How does a small protein grip a surface that is greasy in the middle and charged around the rim? That is the problem posed by this site on isoprene-epoxide--glutathione S-transferase from Rhodococcus sp. A binder must cover hydrocarbon while compensating any polar groups it takes out of water. Ours is a helical minibinder of 67 residues.

The target sequence: MITVYGYVPAWGIPDISPYVTKVVNYLSFTGIEFEYKTQDLATLDQDSPHGKLPYIVDSDGTKVGDSNTIIEYLKNKFGDKLDADLSKQQLAQALAFHRLIEEHLYWSGIIQARWQDDAGWETYIPFIVQGAEVTPEMRVGLDAFRARILDGFNGQGMGRRSEEVVAEFFRADIDALSDFLDDKPFILGDKVHSIDASLYSTLRHIADQPQQWLGSGYVQTKPNLVDYLERIRKQYDI

The starting binder: SYEDLSPEERRRADLQRALRNTLLALAFEYMAAFGPDEGSDTPEQRRERAEVRAAMDKVRAALRELE

Modelled complex:
């Protein structure tokens, strides 16, 4: 049995991390038997292969970190259950969307809302600490963690832009995803593929996160994206 | 319960709680000490991470002595 380690479930979503949620989505889509456990953050440095979440532990004790590496491990062990029917053109589209979702939309929709916005950050802290009391010592560590993430946001480029410009980037990403989905039930056709594990994770996080920001509600203005989210939620109970 | 503990037992419980809180605070500093990718750590980042982990190990040792 595969065990997936994450931060904590919240907002009706399997985990507050889109990357943990992506792994849970993949396992659910493939029907691979798994269990989810909340990580003890005080031992994360000892338990995780790279000191980060997600990681999995396989039945033989093998540990794998990094969400993309985890999915490759699962494909190698259990076979490619989701993508064997994709054409070369569809694989190229999947790669382009993977970049859009994880290297652009993630920053404009999630990092902006939860880490960059001061009010958003304060609402996020209780989930990061898994409900523990926030002491002055923890605040120092949390501030350092936030600073590290925001340094990455600045390096990515959006962190140097105004909130309004970031919201414009966000809406353009959502528009492109909605337009490409069109009337298809899933992003690459009539069944889920590995890319849907990433897309469903990020869109669900943006739609259901409690943080209010300039992009709030925009996903909900796209009827086909709303239908897409509901379709996966009903079909896989996630 | 805490209210039923002797003064010595309460002091021990209070110290255990403080050490656990310190350990968690250090865990967040540990997470902050990583580079963006595993292969991108600078020597300084590796040194910072090692220092934080050493502090965590000292706290863990202190917790074990209170058991």

Every structure and binding effect here is computed, and none is measured. Each mutant is built on the parent sequence, meaning the best design so far, and all changes are in the binder.

In the binder's first helix, F28 nestles among target L41, I128, V129, G141 and L142. In the second, R53 pairs with the charge of target D45 and hydrogen-bonds to its backbone. How does the F28Y, R53K mutant compare with the parent sequence in affinity?

Prediction: It matches closely, so the parent stays. Y28 keeps the same neighbours, while K53 keeps the salt bridge without the backbone bond. Both seem to preserve enough of the original chemistry.

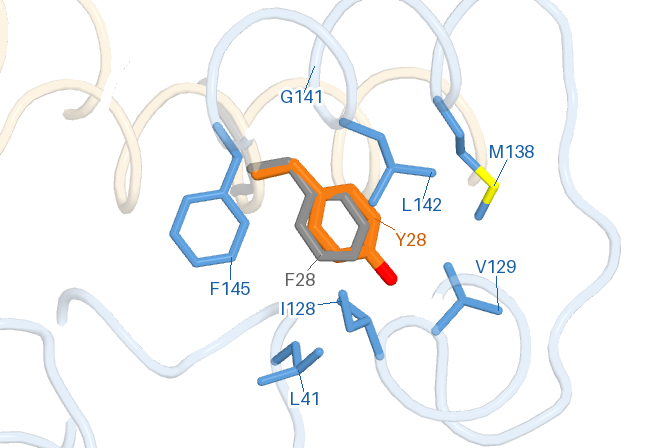
F28Y among target L41, I128, V129 and L142, with the old side chain gray, the new one orange and target residues blue. Throughout, dashed lines are the polar contacts of just the one model drawn; the text goes by what most predictions agree on, which may be fewer bonds.

Binder A18 makes no lasting contact, E29 grazes target V140 and G141, and loop residue F34 lies against target H50, G51 and K52, its backbone bonded to R148. Would we expect A18E, E29L and F34P to weaken binding?

Prediction: No, comparable binding is expected, and none is kept. L29 settles on target G141, while P34 only brushes R148. A gain on the helix may offset the loss in the loop.

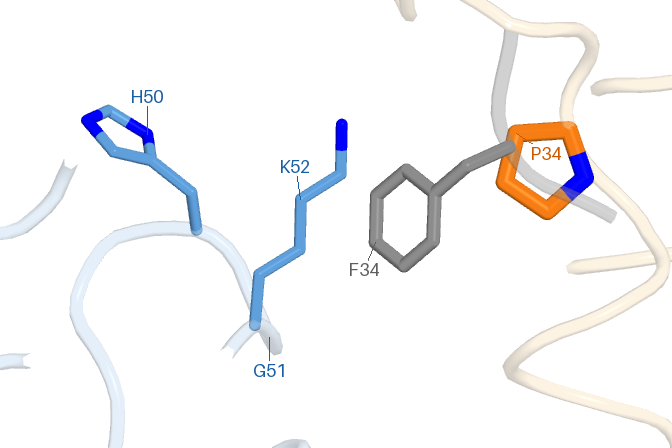
F34P beside target H50, G51 and K52.

Take E29 and F34 again, with those same contacts, and add loop residue E38, which hydrogen-bonds to target H50. Do E29H, F34Q and E38P compromise binding?

Prediction: No, they improve it, and this becomes the parent sequence. H29 rests on target V140 and G141, Q34 hydrogen-bonds to the backbone of target H50 and G51, and P38 leans on H50. Binder G35 adds a backbone bond to target K52. Satisfying this loop's polar groups plausibly helps, though no single change can take the credit.

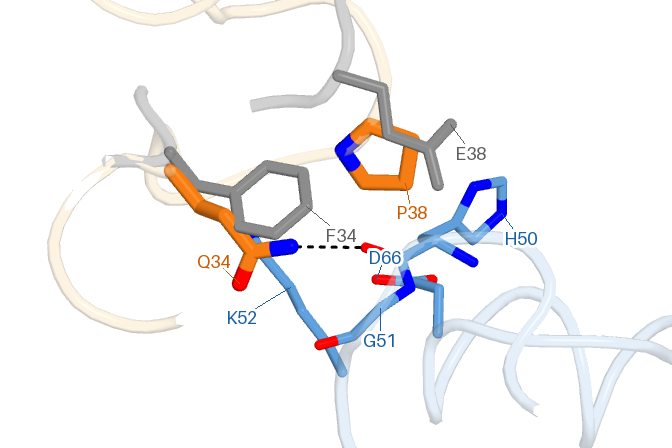
F34Q and E38P with target H50, G51, K52 and D66.

Late in the first helix, A32 sits against target A144 and F145, and in the loop, the backbone of P36 bonds to target K52. A32I with P36D: good idea or bad idea?

Prediction: Neither, really. Binding holds steady, and the parent stays. The binder shifts, putting I32 against target R148 and letting D36 hydrogen-bond to target S67. Repulsion from nearby target D66 and E102 may cancel any benefit.

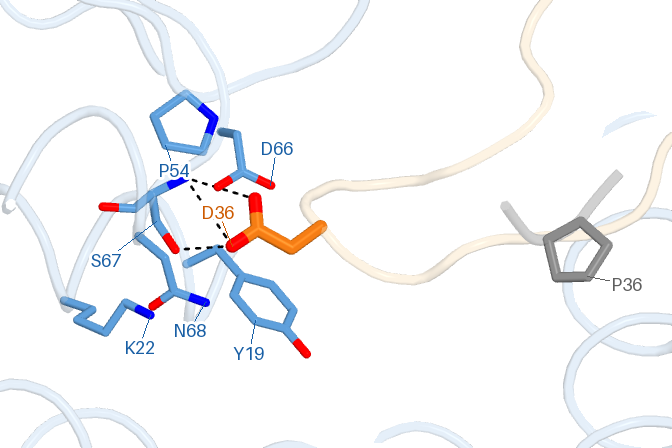
P36D near target Y19, D66 and S67, with the old binder overlaid on the new pose.

L23, in the first helix, touches target A42, and R53 holds target D45. Suppose we introduce L23F and R53Y. What happens to binding?

Prediction: It decreases sharply, and we discard both. No reliable bound arrangement emerges, so there are no new contacts to interpret. Losing the salt bridge or crowding target A42 could be responsible.

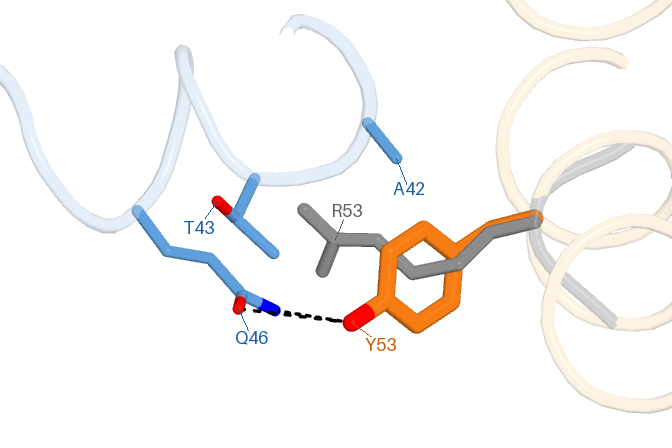
R53Y near target A42, T43 and Q46, with the old binder overlaid on the new pose.

F28 occupies the target's hydrophobic patch, with H29 alongside on target V140 and G141. What is the binding consequence of F28V with H29M?

Prediction: Decline. The parent stays. V28 touches target M138, G141 and L142 but misses L41, I128 and V129, and M29 retains only V140. Binder L24 loses contacts too. Valine is probably too short for this patch, although the methionine may share the blame.

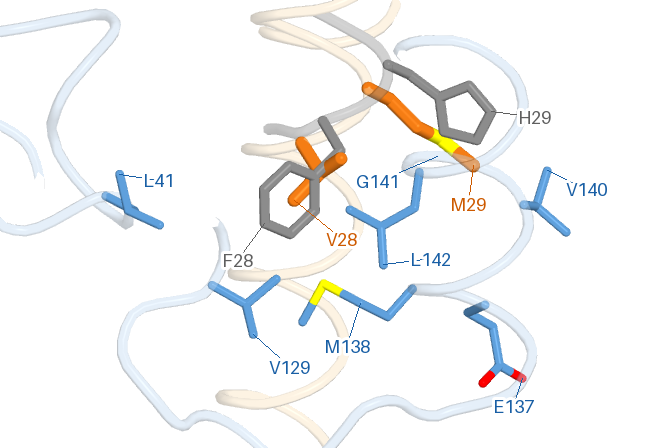
F28V and H29M facing target L41, V129, M138, V140 and G141.

R49 and A55 sit in the binder's second helix, neither in lasting contact with the target. How does the R49M, A55Q mutant compare with the parent sequence?

Prediction: It outperforms the parent, and both changes carry forward. Neither new side chain engages the target, so the contacts leave this gain unexplained.

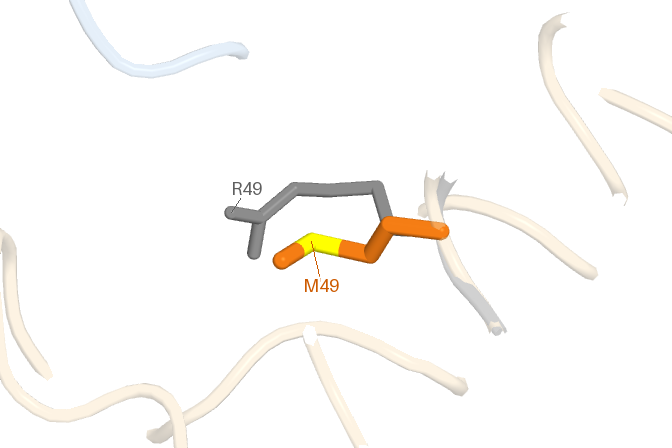
R49M, with no target residue near enough to draw.

In the first helix, R20 has no regular partner, and N21 touches target T135. Would we anticipate weaker binding from R20Y with N21L?

Prediction: No, we would anticipate slightly better binding, and both join the parent sequence. Y20 hydrogen-bonds to target D40 and lies on A42, while L21 stays on target T135. Binder R17 gains a salt bridge to target E133 as binder T22 releases E137. Wider coverage of the rim may account for the small gain.

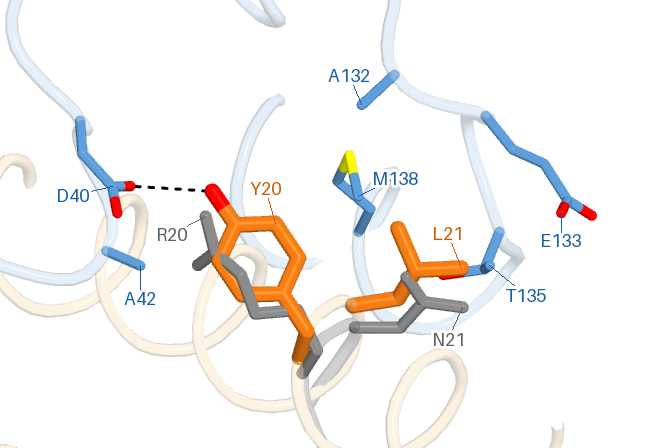
R20Y and N21L with target D40, A42, E133 and T135.

P38 leans on target H50, while the binder's Q45, in the second helix, just reaches target R148. Do P38Q and Q45W compromise binding?

Prediction: Yes, they do, and neither is kept. Q38 hydrogen-bonds to target E103 and the backbone of E102, and W45 lies against target R148, but binder G35 loses its bond to K52. The new contacts may come at the price of displacing the loop.

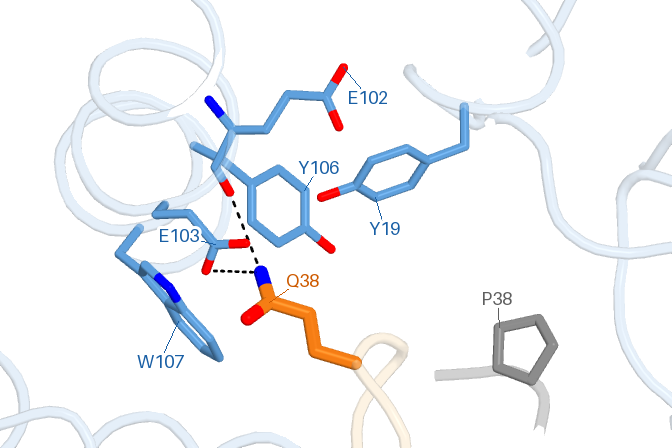
P38Q near target Y19, E102 and E103, with the old binder overlaid on the new pose.

M31, in the first helix, meets target F145. R60, in the second, forms a salt bridge with target D45, bonds to the backbone of A42 and touches Q46. M31V with R60K: good idea or bad?

Prediction: Bad idea; binding drops steeply, and the parent stays. V31 still meets F145. K60 keeps the salt bridge and bonds to Q46, but lets go of A42, and binder F28 loses target L41. Charge alone may not replace arginine's branched hydrogen-bonding head, or valine may suit the helix poorly.

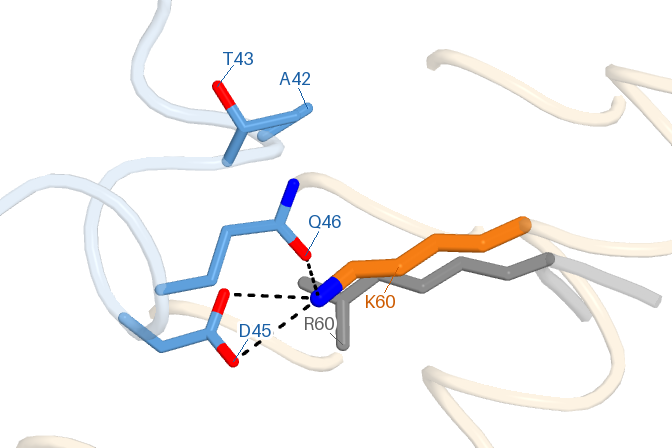
R60K beside target A42, T43, D45 and Q46.

Y20 engages target D40 and A42, H29 covers target V140 and G141, and P38 touches target H50. If we introduce Y20R, H29F and P38E, what happens to binding?

Prediction: It stays put, as does the parent sequence. R20 gives up the tyrosine's contacts, F29 covers the same surface as histidine, and E38 lies along target H50 and K52, near the like-charged D66. Apparently Y20 is dispensable in this combination, and either ring can serve at 29.

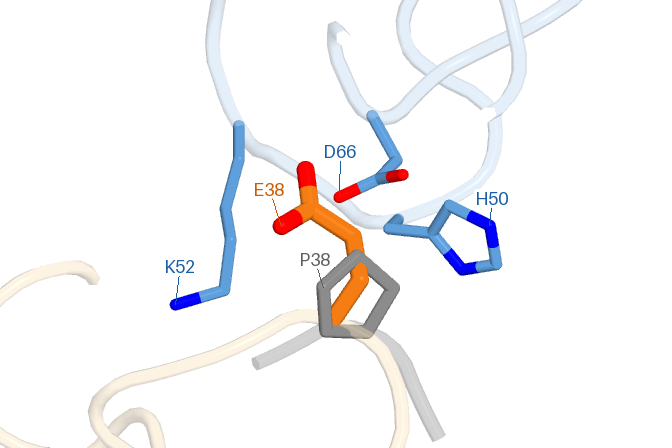
P38E beside target H50, K52 and D66.

Neither R10, in the binder's first helix, nor R47, in its second, holds on to the target. What effect do R10Q and R47A have on binding?

Prediction: None. The mutant is about level with the parent, which we retain. Both positions remain out of contact, which probably explains the tolerance, even though binder R17 loses its salt bridge to target E133.

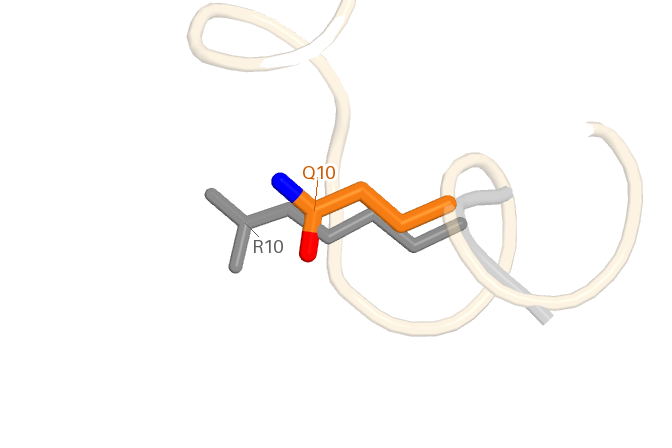
R10Q, with no target residue within drawing range.

A25, in the first helix, sits against target E137 and M138, and P38 against target H50. How does the A25N, P38Q mutant compare in affinity?

Prediction: It closely matches the parent and is set aside. N25 bonds to the backbone of target E137 and G141, and Q38 to target S67, but binder L21, L23 and A32 lose contacts. The new hydrogen bonds seem to be traded against packing.

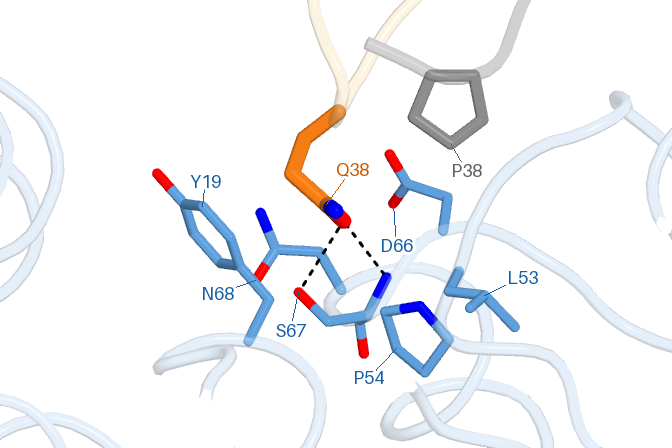
P38Q near target Y19, D66 and S67, with the old binder overlaid on the new pose.

Along the first helix, A27 skims target L41 and A42, and Y30 rests on target D45. Should we expect the A27H, Y30W mutant to bind less well?

Prediction: No, we expect comparable binding, and the parent stays. H27 bonds to the backbone of target L41 and touches L44, while W30 remains on D45. Binder F28 loses L41, so the histidine may simply be taking over a neighbour's surface.

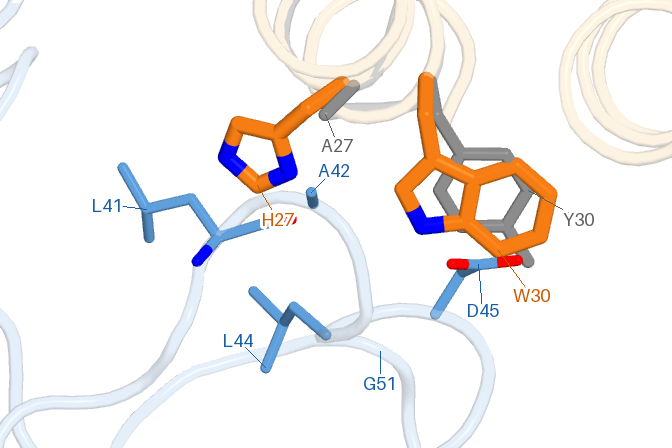
A27H and Y30W with target L41, A42, L44 and D45.

S1, at the binder's tip, and R47, in its second helix, have no stable target partners. Do S1G and R47A compromise binding?

Prediction: No, the mutant roughly matches the parent and is not adopted. Neither new residue engages the target, and binder L21 slips off target T135 at little apparent cost.

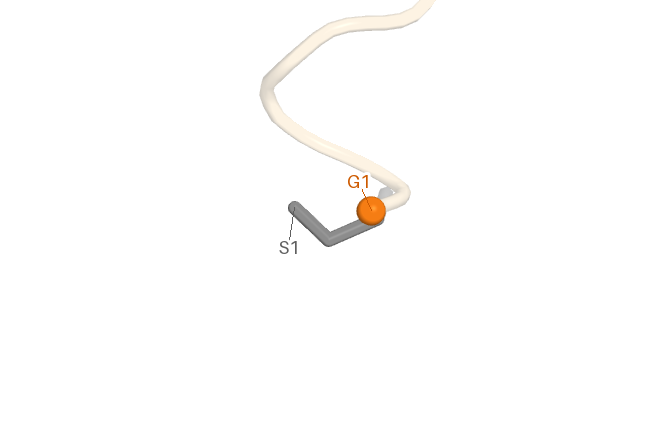
S1G, with no target residue close enough to show.

Like S1, the second helix's K58 makes no persistent target contact. S1G with K58E: good idea or bad?

Prediction: Neither; binding holds steady, and the parent stands. G1 and E58 also lack partners, which is probably why even a charge reversal matters so little.

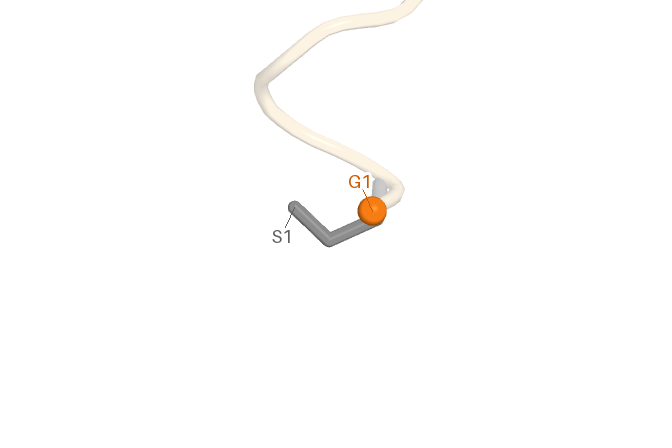
The S1G change, with no target residue in view.

Binder Q45 only brushes target R148, whereas R60 engages target A42, D45 and Q46. Say we introduce Q45A and R60L. What happens to binding?

Prediction: It decreases greatly, and both are dropped. A45 makes no lasting contact, and L60 merely grazes Q46. Binder R53 also loses its bond to the D45 backbone. Leucine offers neither charge nor side-chain hydrogen bonds, making it the likelier cause, though it is not tested alone.

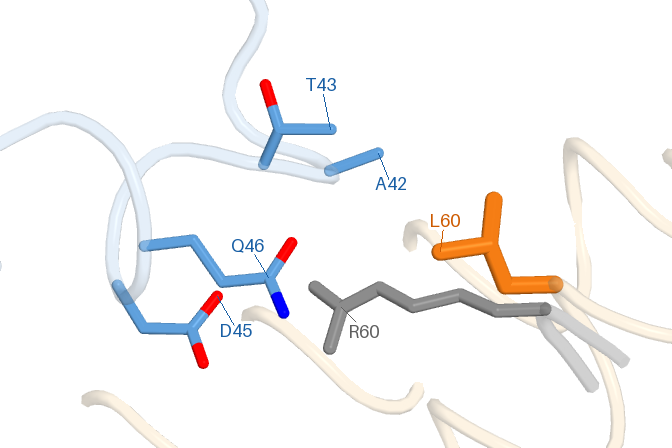
R60L beside target A42, T43, D45 and Q46.

H29 covers target V140 and G141, P38 meets target H50, and M56, in the second helix, lightly touches target A42 and D45. Which verdict describes the binding consequence of H29S, P38S and M56K?

Prediction: Decline. We keep the parent. K56 gains a salt bridge to D45 and a bond to the A42 backbone, but S29 scarcely reaches G141, and S38 turns to target Y19. Binder Q34 and G35 lose bonds to target H50 and K52. These losses plausibly outweigh the added charge pair.

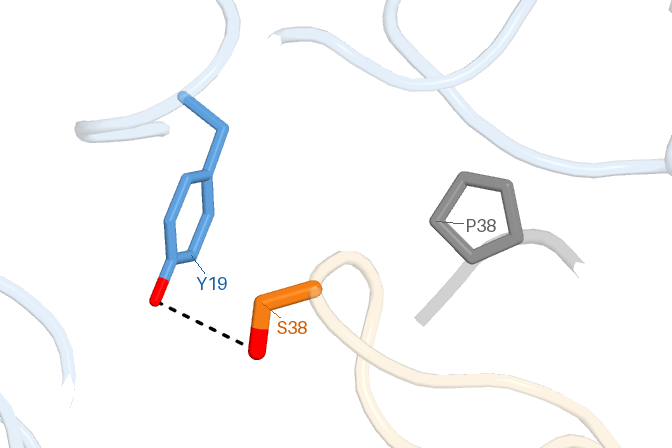
P38S near target Y19, with the old binder overlaid on the new pose.

In the first helix, R10 has no lasting partner, and L23 touches target A42. How does the R10Q, L23V mutant compare with the parent sequence?

Prediction: It slightly outperforms the parent, and both changes are kept. Q10 remains out of contact, and V23 still touches A42. A compact side chain may fit there a little better, but the contacts do not show why.

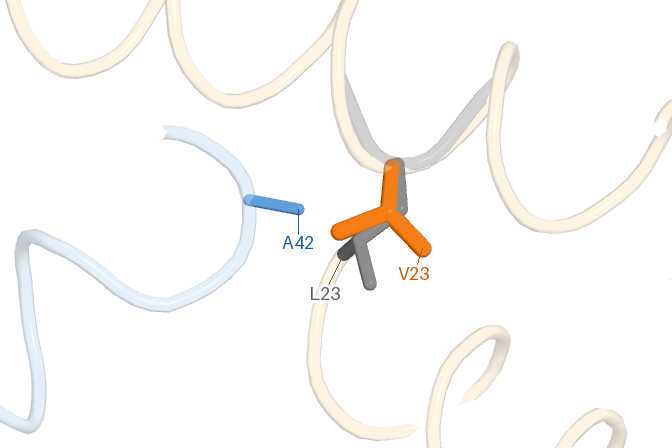
L23V beside target A42.

This last mutant is the best design overall, and it is predicted to bind far better than the start. It carries R10Q, R20Y, N21L, L23V, E29H, F34Q, E38P, R49M and A55Q.

The final binder: SYEDLSPEEQRRADLQRALYLTVLALAFHYMAAQGPDPGSDTPEQRREMAEVRAQMDKVRAALRELE

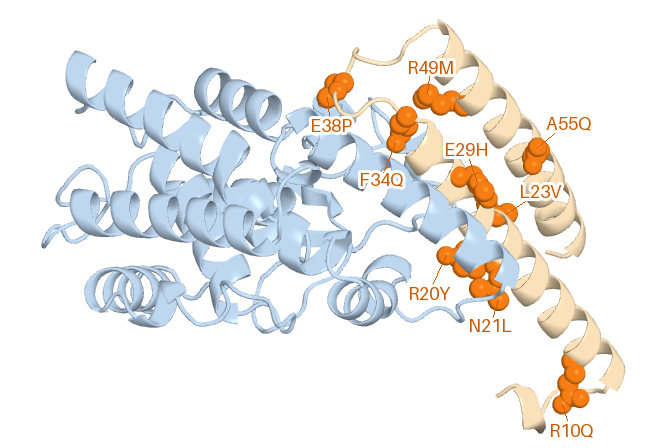
The whole final complex, with the target pale blue, the binder pale orange and side chains that differ from the start as orange spheres.

So what does this target want? The predictions favor a large aromatic side chain at binder position 28, spanning target L41, I128, V129 and L142, with nonpolar L24, A25, M31 and A32 around it and a ring at 29. For the target loop from H50 to K52, they favor hydrogen bonds from glutamine at 34 and the G35 backbone, accompanied by proline at 38. At target D45 they favor positive charge: arginine at binder position 60, and arginine or lysine at 53. Binder Y20, L21 and V23 come with only slight gains.

Since the changes come in groups, the cautions are inferences. The predictions argue against shrinking the hydrophobic core, replacing R60, putting bulky rings at 23 and 53 together, or giving up the loop's bonds to target H50 and K52 for new contacts farther away.